# Substitutions in a minibinder against Ruminococcus Prp

The target is the ribosomal processing cysteine protease Prp from Ruminococcus, and the binder is a helical miniprotein of 84 residues. All structures and binding outcomes here are computed predictions, not measurements.

Target sequence: MTKVDFLLHDGLITGFTITDHAEYGEEGSDILCAAISSAAYMTVNTITDILGIVVGVEVKDGYMEVKLEEEDAPKAKTILDGFQLHIQGLKEEYDEFIKIKISEV

Starting design: SSSEKLEAFKKSLMEQVKILAKIDKELADKYLEKLEKADPKDAMKIFAEFWKEFAEKHKDKGDVFKKLAEYFTALAEFLEELAQ

Predicted structure:
């Protein structure tokens, strides 16, 4: 089970967290988790390296947290919305393996 | 500088392709050579092409790689428009 929590403020994504509870090494779940992580790192790297925006990133075992300053969120809106749309598309096909949460911050 | 940031971005894409060499070394080596020779501003487009080919060759592992290829293609198109 992979949980993706999108952090919103005034309708804008300001960050997200990814939590993974893969306990038994299910092959389909492992590939899906790797794909979600790959898209998340691409999202962060595009924001930092192309847009030049400072992004707060914390990574631990089974946990990734990404946060932008509120004033920077509008600048990264298209990229962050694109990431959310991608995760929503994965959930439609892999519903049992992904949980999406929206948190107001 | 913006030129230095684009080179760093290209290098990060190459590092991701190197990781996938554990799954498909031949395809990874082909695209690492393409990326190395490419103008950094074209790197995301080449990376999206890598994922399209990777997803086709490994489609027996489900649709996850196809979804990634679609995402990276859309991102490449957006970044190209942003540069104009």
């Amino acid at each position: 089970m992979t949980k993706v929590d999108f952090l919103l403020h005034d309708g804008l994504i300001t960050g997200f967290t990814i939590t993974d509870h893969a306990e038994y090494g299910e092959e389909g779940s492992d590939i899906l988790c790797a794909a979600i992580s790959s898209a998340a790192y691409m999202t962060v790297n595009t924001i930092t390296d192309i847009l030049g925006i400072v992004v707060g990133v914390e990574v631990k075992d089974g946990y990734m947290e990404v946060k932008l300053e509120e004033e920077d969120a509008p600048k990264a809106k298209t990229i962050l919305d694109g990431f959310q749309l991608h995760i929503q598309g994965l959930k439609e096909e892999y519903d049992e393996f992904i949980k999406i949460k929206i948190s107001e911050v | 500088s913006s030129s230095e940031k684009l080179e760093a971005f290209k290098k990060s894409l190459m590092e991701q392709v190197k990781i996938l060499a554990k799954i498909d070394k031949e395809l990874a080596d082909k695209y690492l050579e393409k990326l190395e020779k490419a103008d950094p501003k074209d790197a995301m487009k080449i990376f999206a092409e890598f994922w399209k080919e990777f997803a086709e060759k490994h489609k027996d592992k489900g649709d996850v790689f196809k979804k990634l290829a679609e995402y990276f293609t859309a991102l490449a198109e957006f970044l190209e428009e942003l540069a104009q």

The starting design lays its fourth helix across a largely helical face of the target. At one end, binder Val64 and Phe65 meet target Ile31. Binder Leu68, Tyr71, Phe72 and Leu75 cover the middle, and Phe78 and Leu79 reach target Ile79 and Ile50, respectively. The first helix contributes Phe9 and Leu13 and the third Met44 and Phe47, all touching target Met42.

Each candidate is built on the running best and compared with it.

## 1. p.Tyr71Phe

Were the binder to take on p.Tyr71Phe, the predicted result would be essentially no change in binding. In the fourth helix, Tyr71 rests against target Ala39, Phe83 and His86 and hydrogen-bonds to target Thr43. Phenylalanine keeps the packing but lacks the hydroxyl, so that bond appears to add little. The starting design remains the running best.

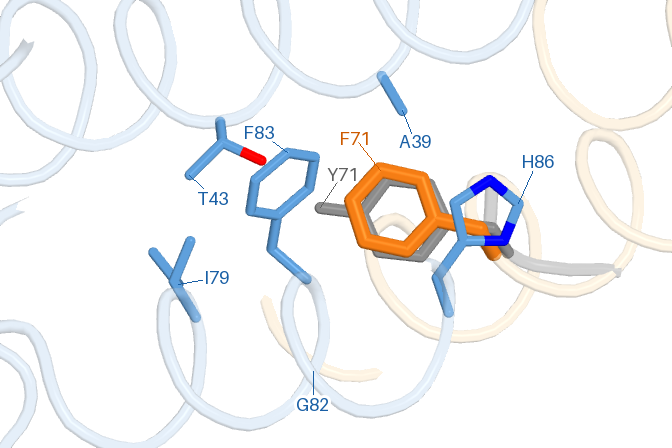
Binder p.Tyr71Phe near target Ala39, Thr43, Phe83 and His86, with the old side chain gray, the new one orange and target residues blue. Only one of the repeated predictions is pictured each time, with dashes for its possible hydrogen bonds; only those that persist from model to model count as bonds in the text.

## 2. p.Phe72Pro

The substitution p.Phe72Pro probably impairs binding. Phe72 lies against target Met42, whereas the proline variant cannot be placed reliably on the target. Proline removes the aromatic ring and lacks the amide hydrogen needed for helical bonding, so it may also distort the fourth helix. Phe72 stays.

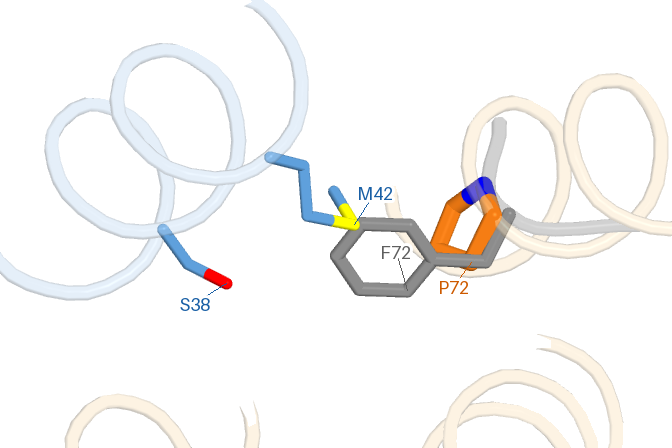
Binder p.Phe72Pro beside target Ser38 and Met42.

## 3. p.Ser12Tyr

The predicted outcome of p.Ser12Tyr is a loss of binding. Ser12, in the first helix, only grazes target Asn45, and with tyrosine the binder's position becomes uncertain. There may be too little room for a large ring here. The candidate is dropped.

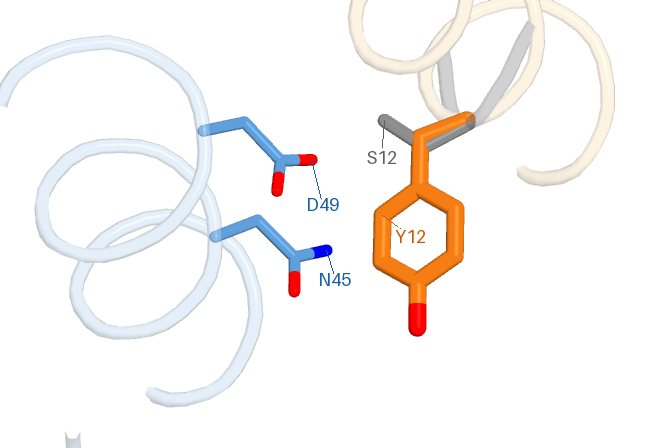
Binder p.Ser12Tyr, overlaid on the earlier design's pose, near target Asn45 and Asp49.

## 4. p.Gln16Arg + p.Lys67Glu

With p.Gln16Arg + p.Lys67Glu, the expected result is weaker binding. Binder Gln16 brushes target Ser38, Met42 and Asn45, while Lys67 lies along target Leu90 and Glu93. The variant has no well-defined binding arrangement. Glutamate could repel Glu93, which already has binder Asp63 nearby, but the arginine may also contribute. Neither is kept.

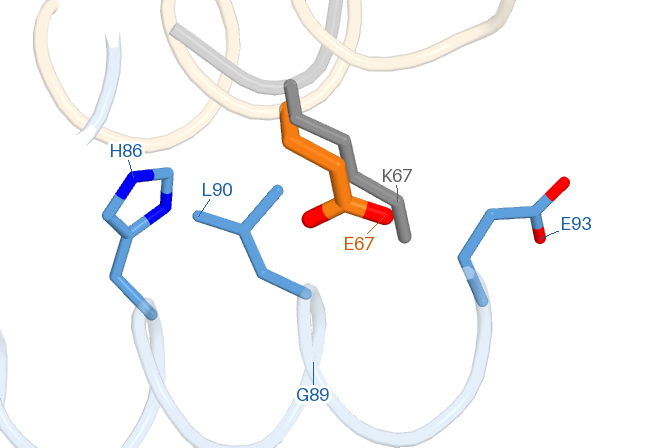
The binder's p.Lys67Glu substitution near target His86, Gly89, Leu90 and Glu93.

## 5. p.Val64Leu

The substitution p.Val64Leu probably weakens binding. Early in the fourth helix, Val64 nestles among target Ile31, Leu32 and Tyr94, and it also has a backbone hydrogen bond with Tyr94. Leucine leaves the docking uncertain. Both side chains are hydrophobic, which suggests that this spot is selective about shape. Val64 is retained.

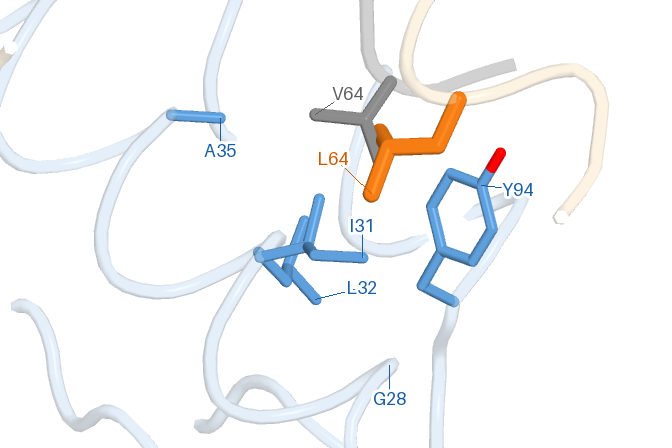
Binder p.Val64Leu among target Ile31, Leu32, Ala35 and Tyr94.

## 6. p.Lys5Arg

The computed outcome of p.Lys5Arg is a large gain in binding. Lys5, near the start of the first helix, hardly reaches target Asp49 and Gly52. Arginine settles against both, and binder Phe9 picks up target Thr46. The charge is unchanged, so the benefit plausibly comes from the longer reach and broad guanidinium group. This becomes the running best.

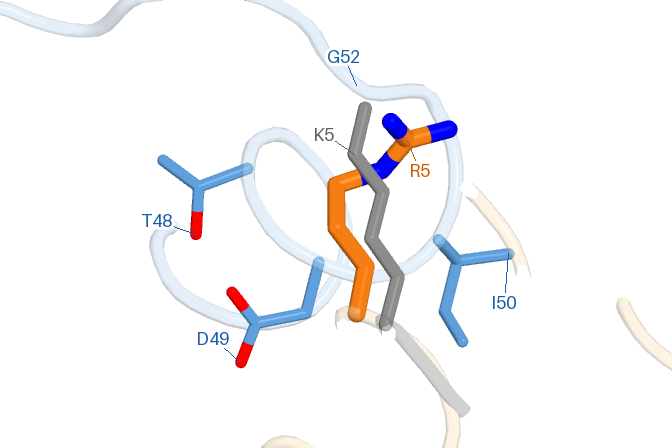
Binder p.Lys5Arg beside target Thr48, Asp49, Ile50 and Gly52.

## 7. p.Phe78Tyr

Were the binder to adopt p.Phe78Tyr, the predicted result would be improved binding. Either ring, late in the fourth helix, sits against target Thr78 and Ile79. No new hydrogen bond appears, and the contacts do not explain the gain. Tyr78 joins Arg5 in the running best.

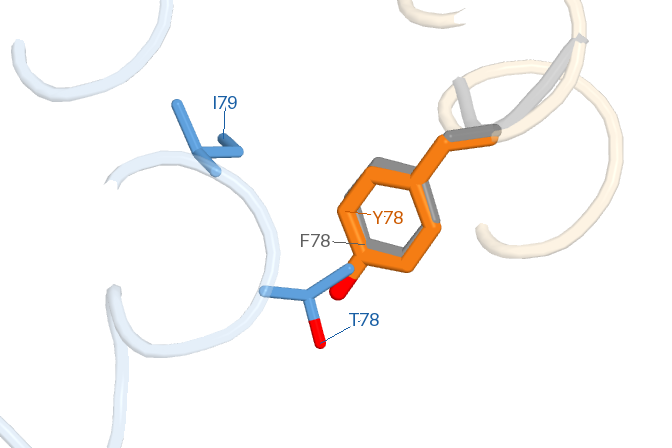
Binder p.Phe78Tyr against target Thr78 and Ile79.

## 8. p.Phe47Met

The substitution p.Phe47Met probably impairs binding severely. Phe47 presses on target Met42 from the third helix, but methionine only skims it. Binder Ser12 gains a hydrogen bond to target Asn45 and binder Lys61 reaches target Ile31, without making up the loss. A broad, rigid ring seems to cover Met42 better than a flexible chain. Phe47 stays.

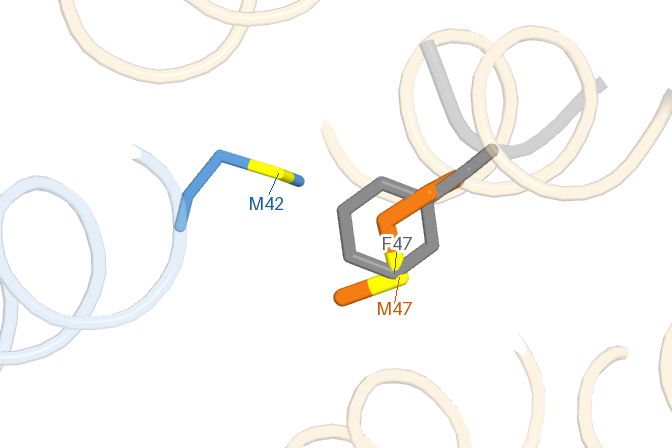
Binder p.Phe47Met next to target Met42.

## 9. p.Val64Ser + p.Phe65Thr

The predicted outcome of p.Val64Ser + p.Phe65Thr is a large loss of binding. Both original residues cover target Ile31, with Val64 also meeting Leu32 and Tyr94. No dependable complex emerges for the variant. Small polar side chains presumably leave this hydrophobic patch poorly covered, though their separate effects are unknown. The pair is discarded.

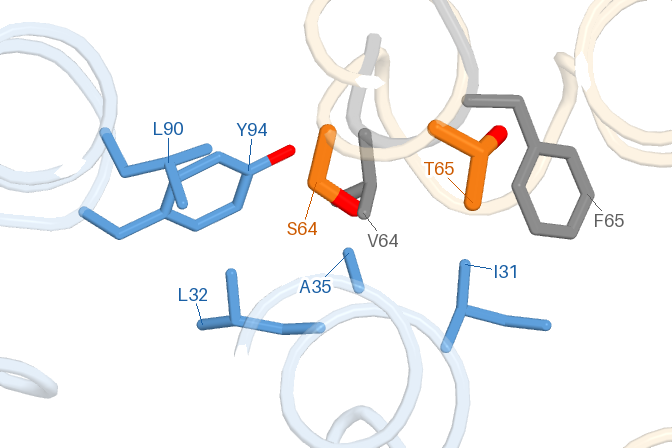
Binder p.Val64Ser + p.Phe65Thr near target Ile31, Leu32, Ala35 and Tyr94.

## 10. p.Phe9Leu + p.Leu79Phe

Were the binder to carry p.Phe9Leu + p.Leu79Phe, much weaker binding would be expected. Binder Phe9 spans the target from Met42 to Ile50, and Leu79 meets target Thr46 and Ile50 from the fourth helix. Swapping the two side chains leaves the placement unresolved. Leucine may underfill one site, phenylalanine may crowd the other, or both. Neither carries forward.

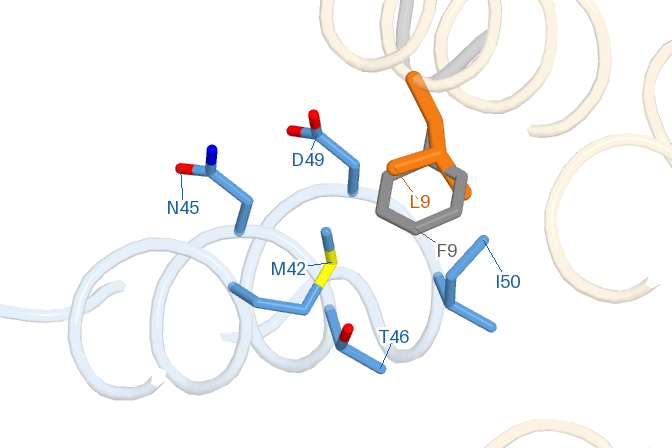
The binder's p.Phe9Leu substitution, overlaid on the earlier design's pose, by target Met42, Asn45, Thr46, Asp49 and Ile50.

## 11. p.Tyr71Phe

Now alongside Arg5 and Tyr78, p.Tyr71Phe probably makes no real difference to binding. The ring still meets target Ala39, Phe83 and His86, while losing the Thr43 hydrogen bond and a contact with Gly82. The hydroxyl again looks dispensable. The running best keeps Tyr71.

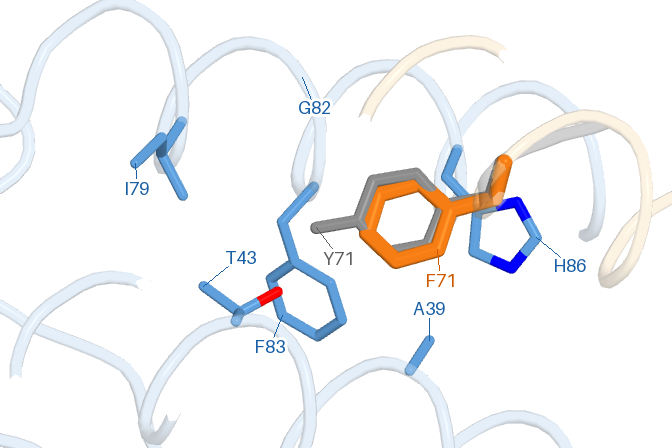
Binder p.Tyr71Phe among target Ala39, Thr43, Gly82, Phe83 and His86.

## 12. p.Phe9Ile + p.Lys67Met

The modelled outcome of p.Phe9Ile + p.Lys67Met is a steep loss of binding. Binder Met67 preserves lysine's contacts with target Gly89, Leu90 and Glu93, though not its charge. Ile9 keeps only target Ile50, giving up Met42, Asn45 and Asp49. Binder Arg5 and Met44 also lose their hold, while Gln16, Ile19 and Phe72 find new contacts.

The pattern suggests that the first helix shifts without its ring, but the lost charge could matter too. Both substitutions are dropped.

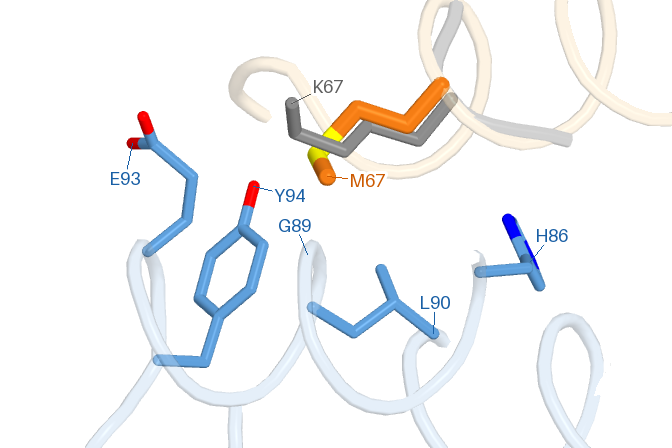
The binder's p.Lys67Met substitution beside target Gly89, Leu90, Glu93 and Tyr94.

## 13. p.Ala8Lys + p.Ile19Pro

With p.Ala8Lys + p.Ile19Pro, the predicted result is stronger binding. Binder Ala8 scarcely meets target Asp49, whereas lysine lies against it and forms a salt bridge, one helical turn from Arg5. Position 19, farther along the first helix, has no consistent target contact with either residue. The salt bridge is a plausible explanation, but neither substitution is tested alone. Both enter the running best.

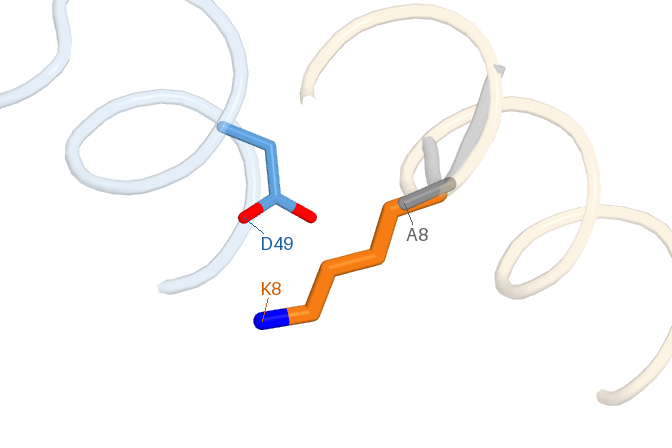
The binder's p.Ala8Lys substitution next to target Asp49.

## 14. p.Phe47Met + p.Tyr71Phe

The pair p.Phe47Met + p.Tyr71Phe probably impairs binding greatly. Binder Met47 loses steady contact with target Met42. Phe71 reaches Met42 but gives up the hydrogen bond to target Thr43. Elsewhere, binder Gln16 bonds to target Ser38 and Val64 meets target Ala35. The earlier single substitutions point to p.Phe47Met as the likely cause. The running best stands.

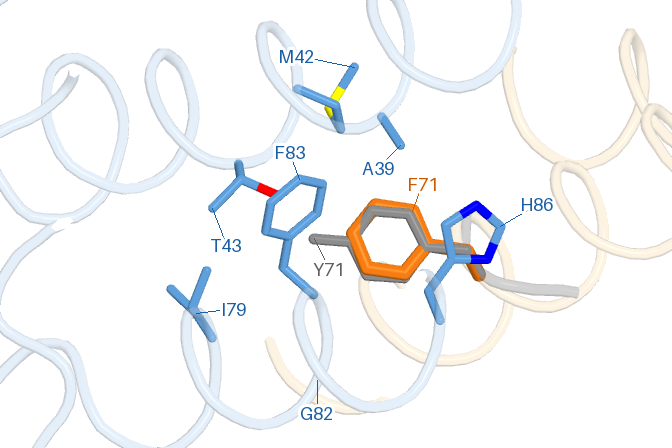
The binder's p.Tyr71Phe substitution near target Ala39, Met42, Thr43, Phe83 and His86.

## 15. p.Tyr71His

The predicted outcome of p.Tyr71His is no real change in binding. Of tyrosine's partners on the target, histidine retains only His86, and binder Leu75 loses target Thr46 and Ile79. The contacts do not explain why this costs so little, but position 71 appears tolerant of different rings. Tyr71 is retained.

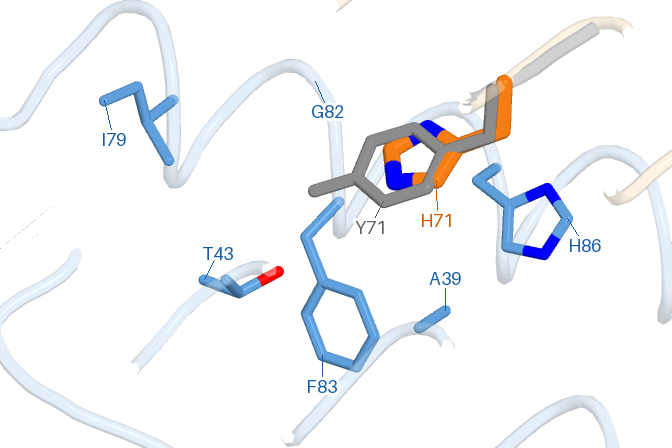
Binder p.Tyr71His among target Ala39, Thr43, Phe83 and His86.

## 16. p.Tyr71Phe + p.Tyr78Phe

Were the binder to take on p.Tyr71Phe + p.Tyr78Phe, the computed result would be a loss of binding. Binder Phe71 loses target Thr43 and Gly82, while Phe78 still rests on target Thr78 and Ile79. Binder Leu75 slips off Ile79, and Gln16 gains a hydrogen bond to target Ser38. Since p.Tyr71Phe alone was about neutral, undoing the favorable p.Phe78Tyr is the likelier cause. Both tyrosines stay.

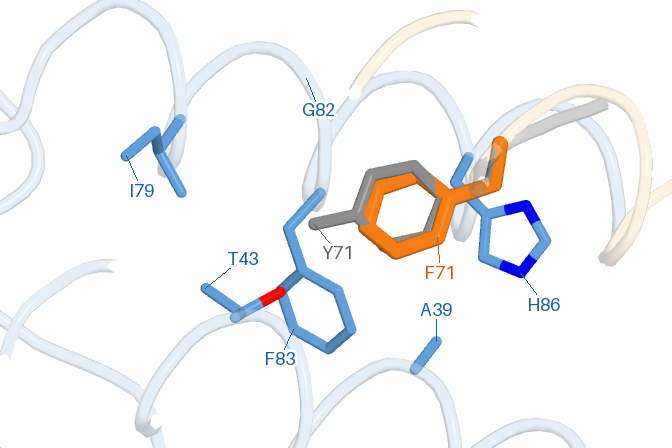
The binder's p.Tyr71Phe substitution beside target Ala39, Thr43, Ile79, Phe83 and His86.

## 17. p.Phe9Ser

The substitution p.Phe9Ser probably weakens binding sharply. Phe9 covers target Met42, Asn45, Thr46, Asp49 and Ile50, while serine only brushes the last two. Binder Arg5 loses its hydrogen bond to the Asp49 backbone, and Leu75 leaves Met42, although Gln16 moves onto it. This single change supports the inference that the ring anchors the first helix, consistent with both pairs that replaced it. Phe9 stays.

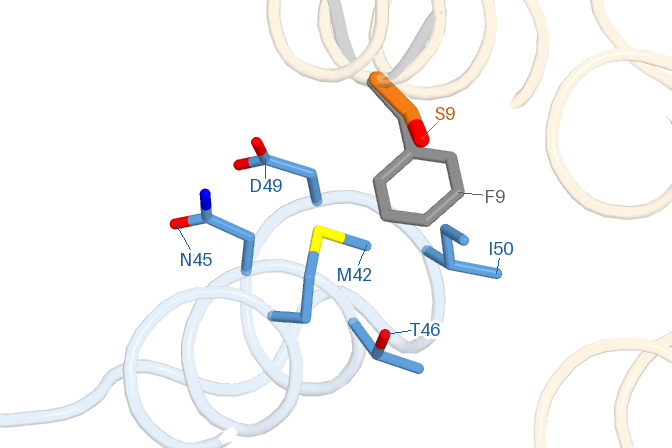
Binder p.Phe9Ser facing target Met42, Asn45, Thr46, Asp49 and Ile50.

## 18. p.Leu13Val + p.Leu82Gln

The expected outcome of p.Leu13Val + p.Leu82Gln is little change in binding. Shortening binder Leu13 loosens its contact with target Met42, which Leu75 also leaves. Near the binder's C-terminus, Gln82 gives up leucine's faint contact with target Leu51. A new hydrogen bond from binder Gln16 to target Ser38 and a salt bridge from binder Lys61 to target Glu27 may offset these losses. The pair is not adopted.

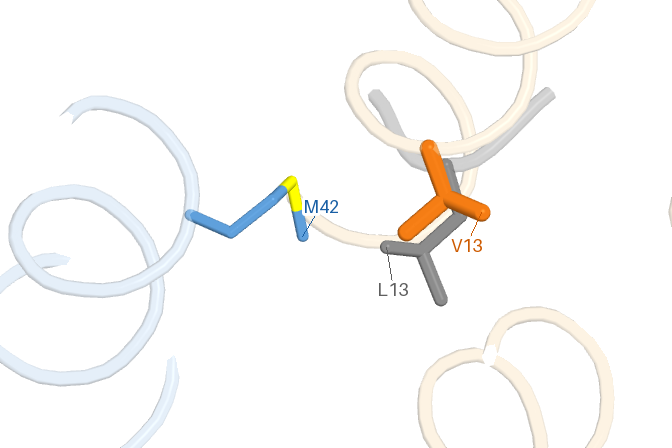
The binder's p.Leu13Val substitution next to target Met42.

## The resulting design

The overall best is candidate 13, carrying p.Lys5Arg + p.Ala8Lys + p.Ile19Pro + p.Phe78Tyr. Its interface is modelled with confidence, and it is predicted to bind far better than the starting design.

Final sequence: SSSERLEKFKKSLMEQVKPLAKIDKELADKYLEKLEKADPKDAMKIFAEFWKEFAEKHKDKGDVFKKLAEYFTALAEYLEELAQ

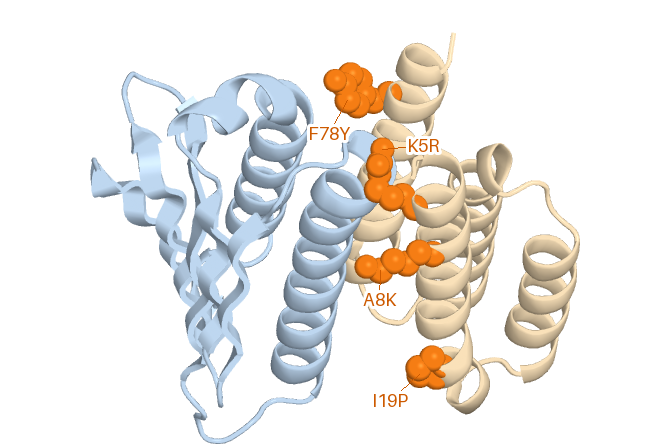
The whole final complex, with the target pale blue, the binder pale orange and the side chains that differ from the start shown as orange spheres.

## What this target wants

The predictions favor hydrophobic cover around target Met42, with phenylalanine at binder positions 9, 47 and 72. Phe9 also extends that cover to target Thr46 and Ile50. At target Asp49, they favor long, positive side chains: Arg5 most clearly, and Lys8 as tested together with Pro19.

Along the binder's fourth helix, the predictions favor compact Val64, with Phe65 beside it, at the target's Ile31 patch, and tyrosine over phenylalanine at position 78. Position 71 accepts tyrosine, phenylalanine or histidine, and its hydrogen bond to target Thr43 appears optional.

The changes to avoid in the binder are loss of the ring at 9 or 47, proline at 72, tyrosine at 12, leucine at 64, and small polar residues at 64 and 65 together. Keeping Gln16, Lys67 and Leu79 is also prudent, although their replacements are only tested in pairs.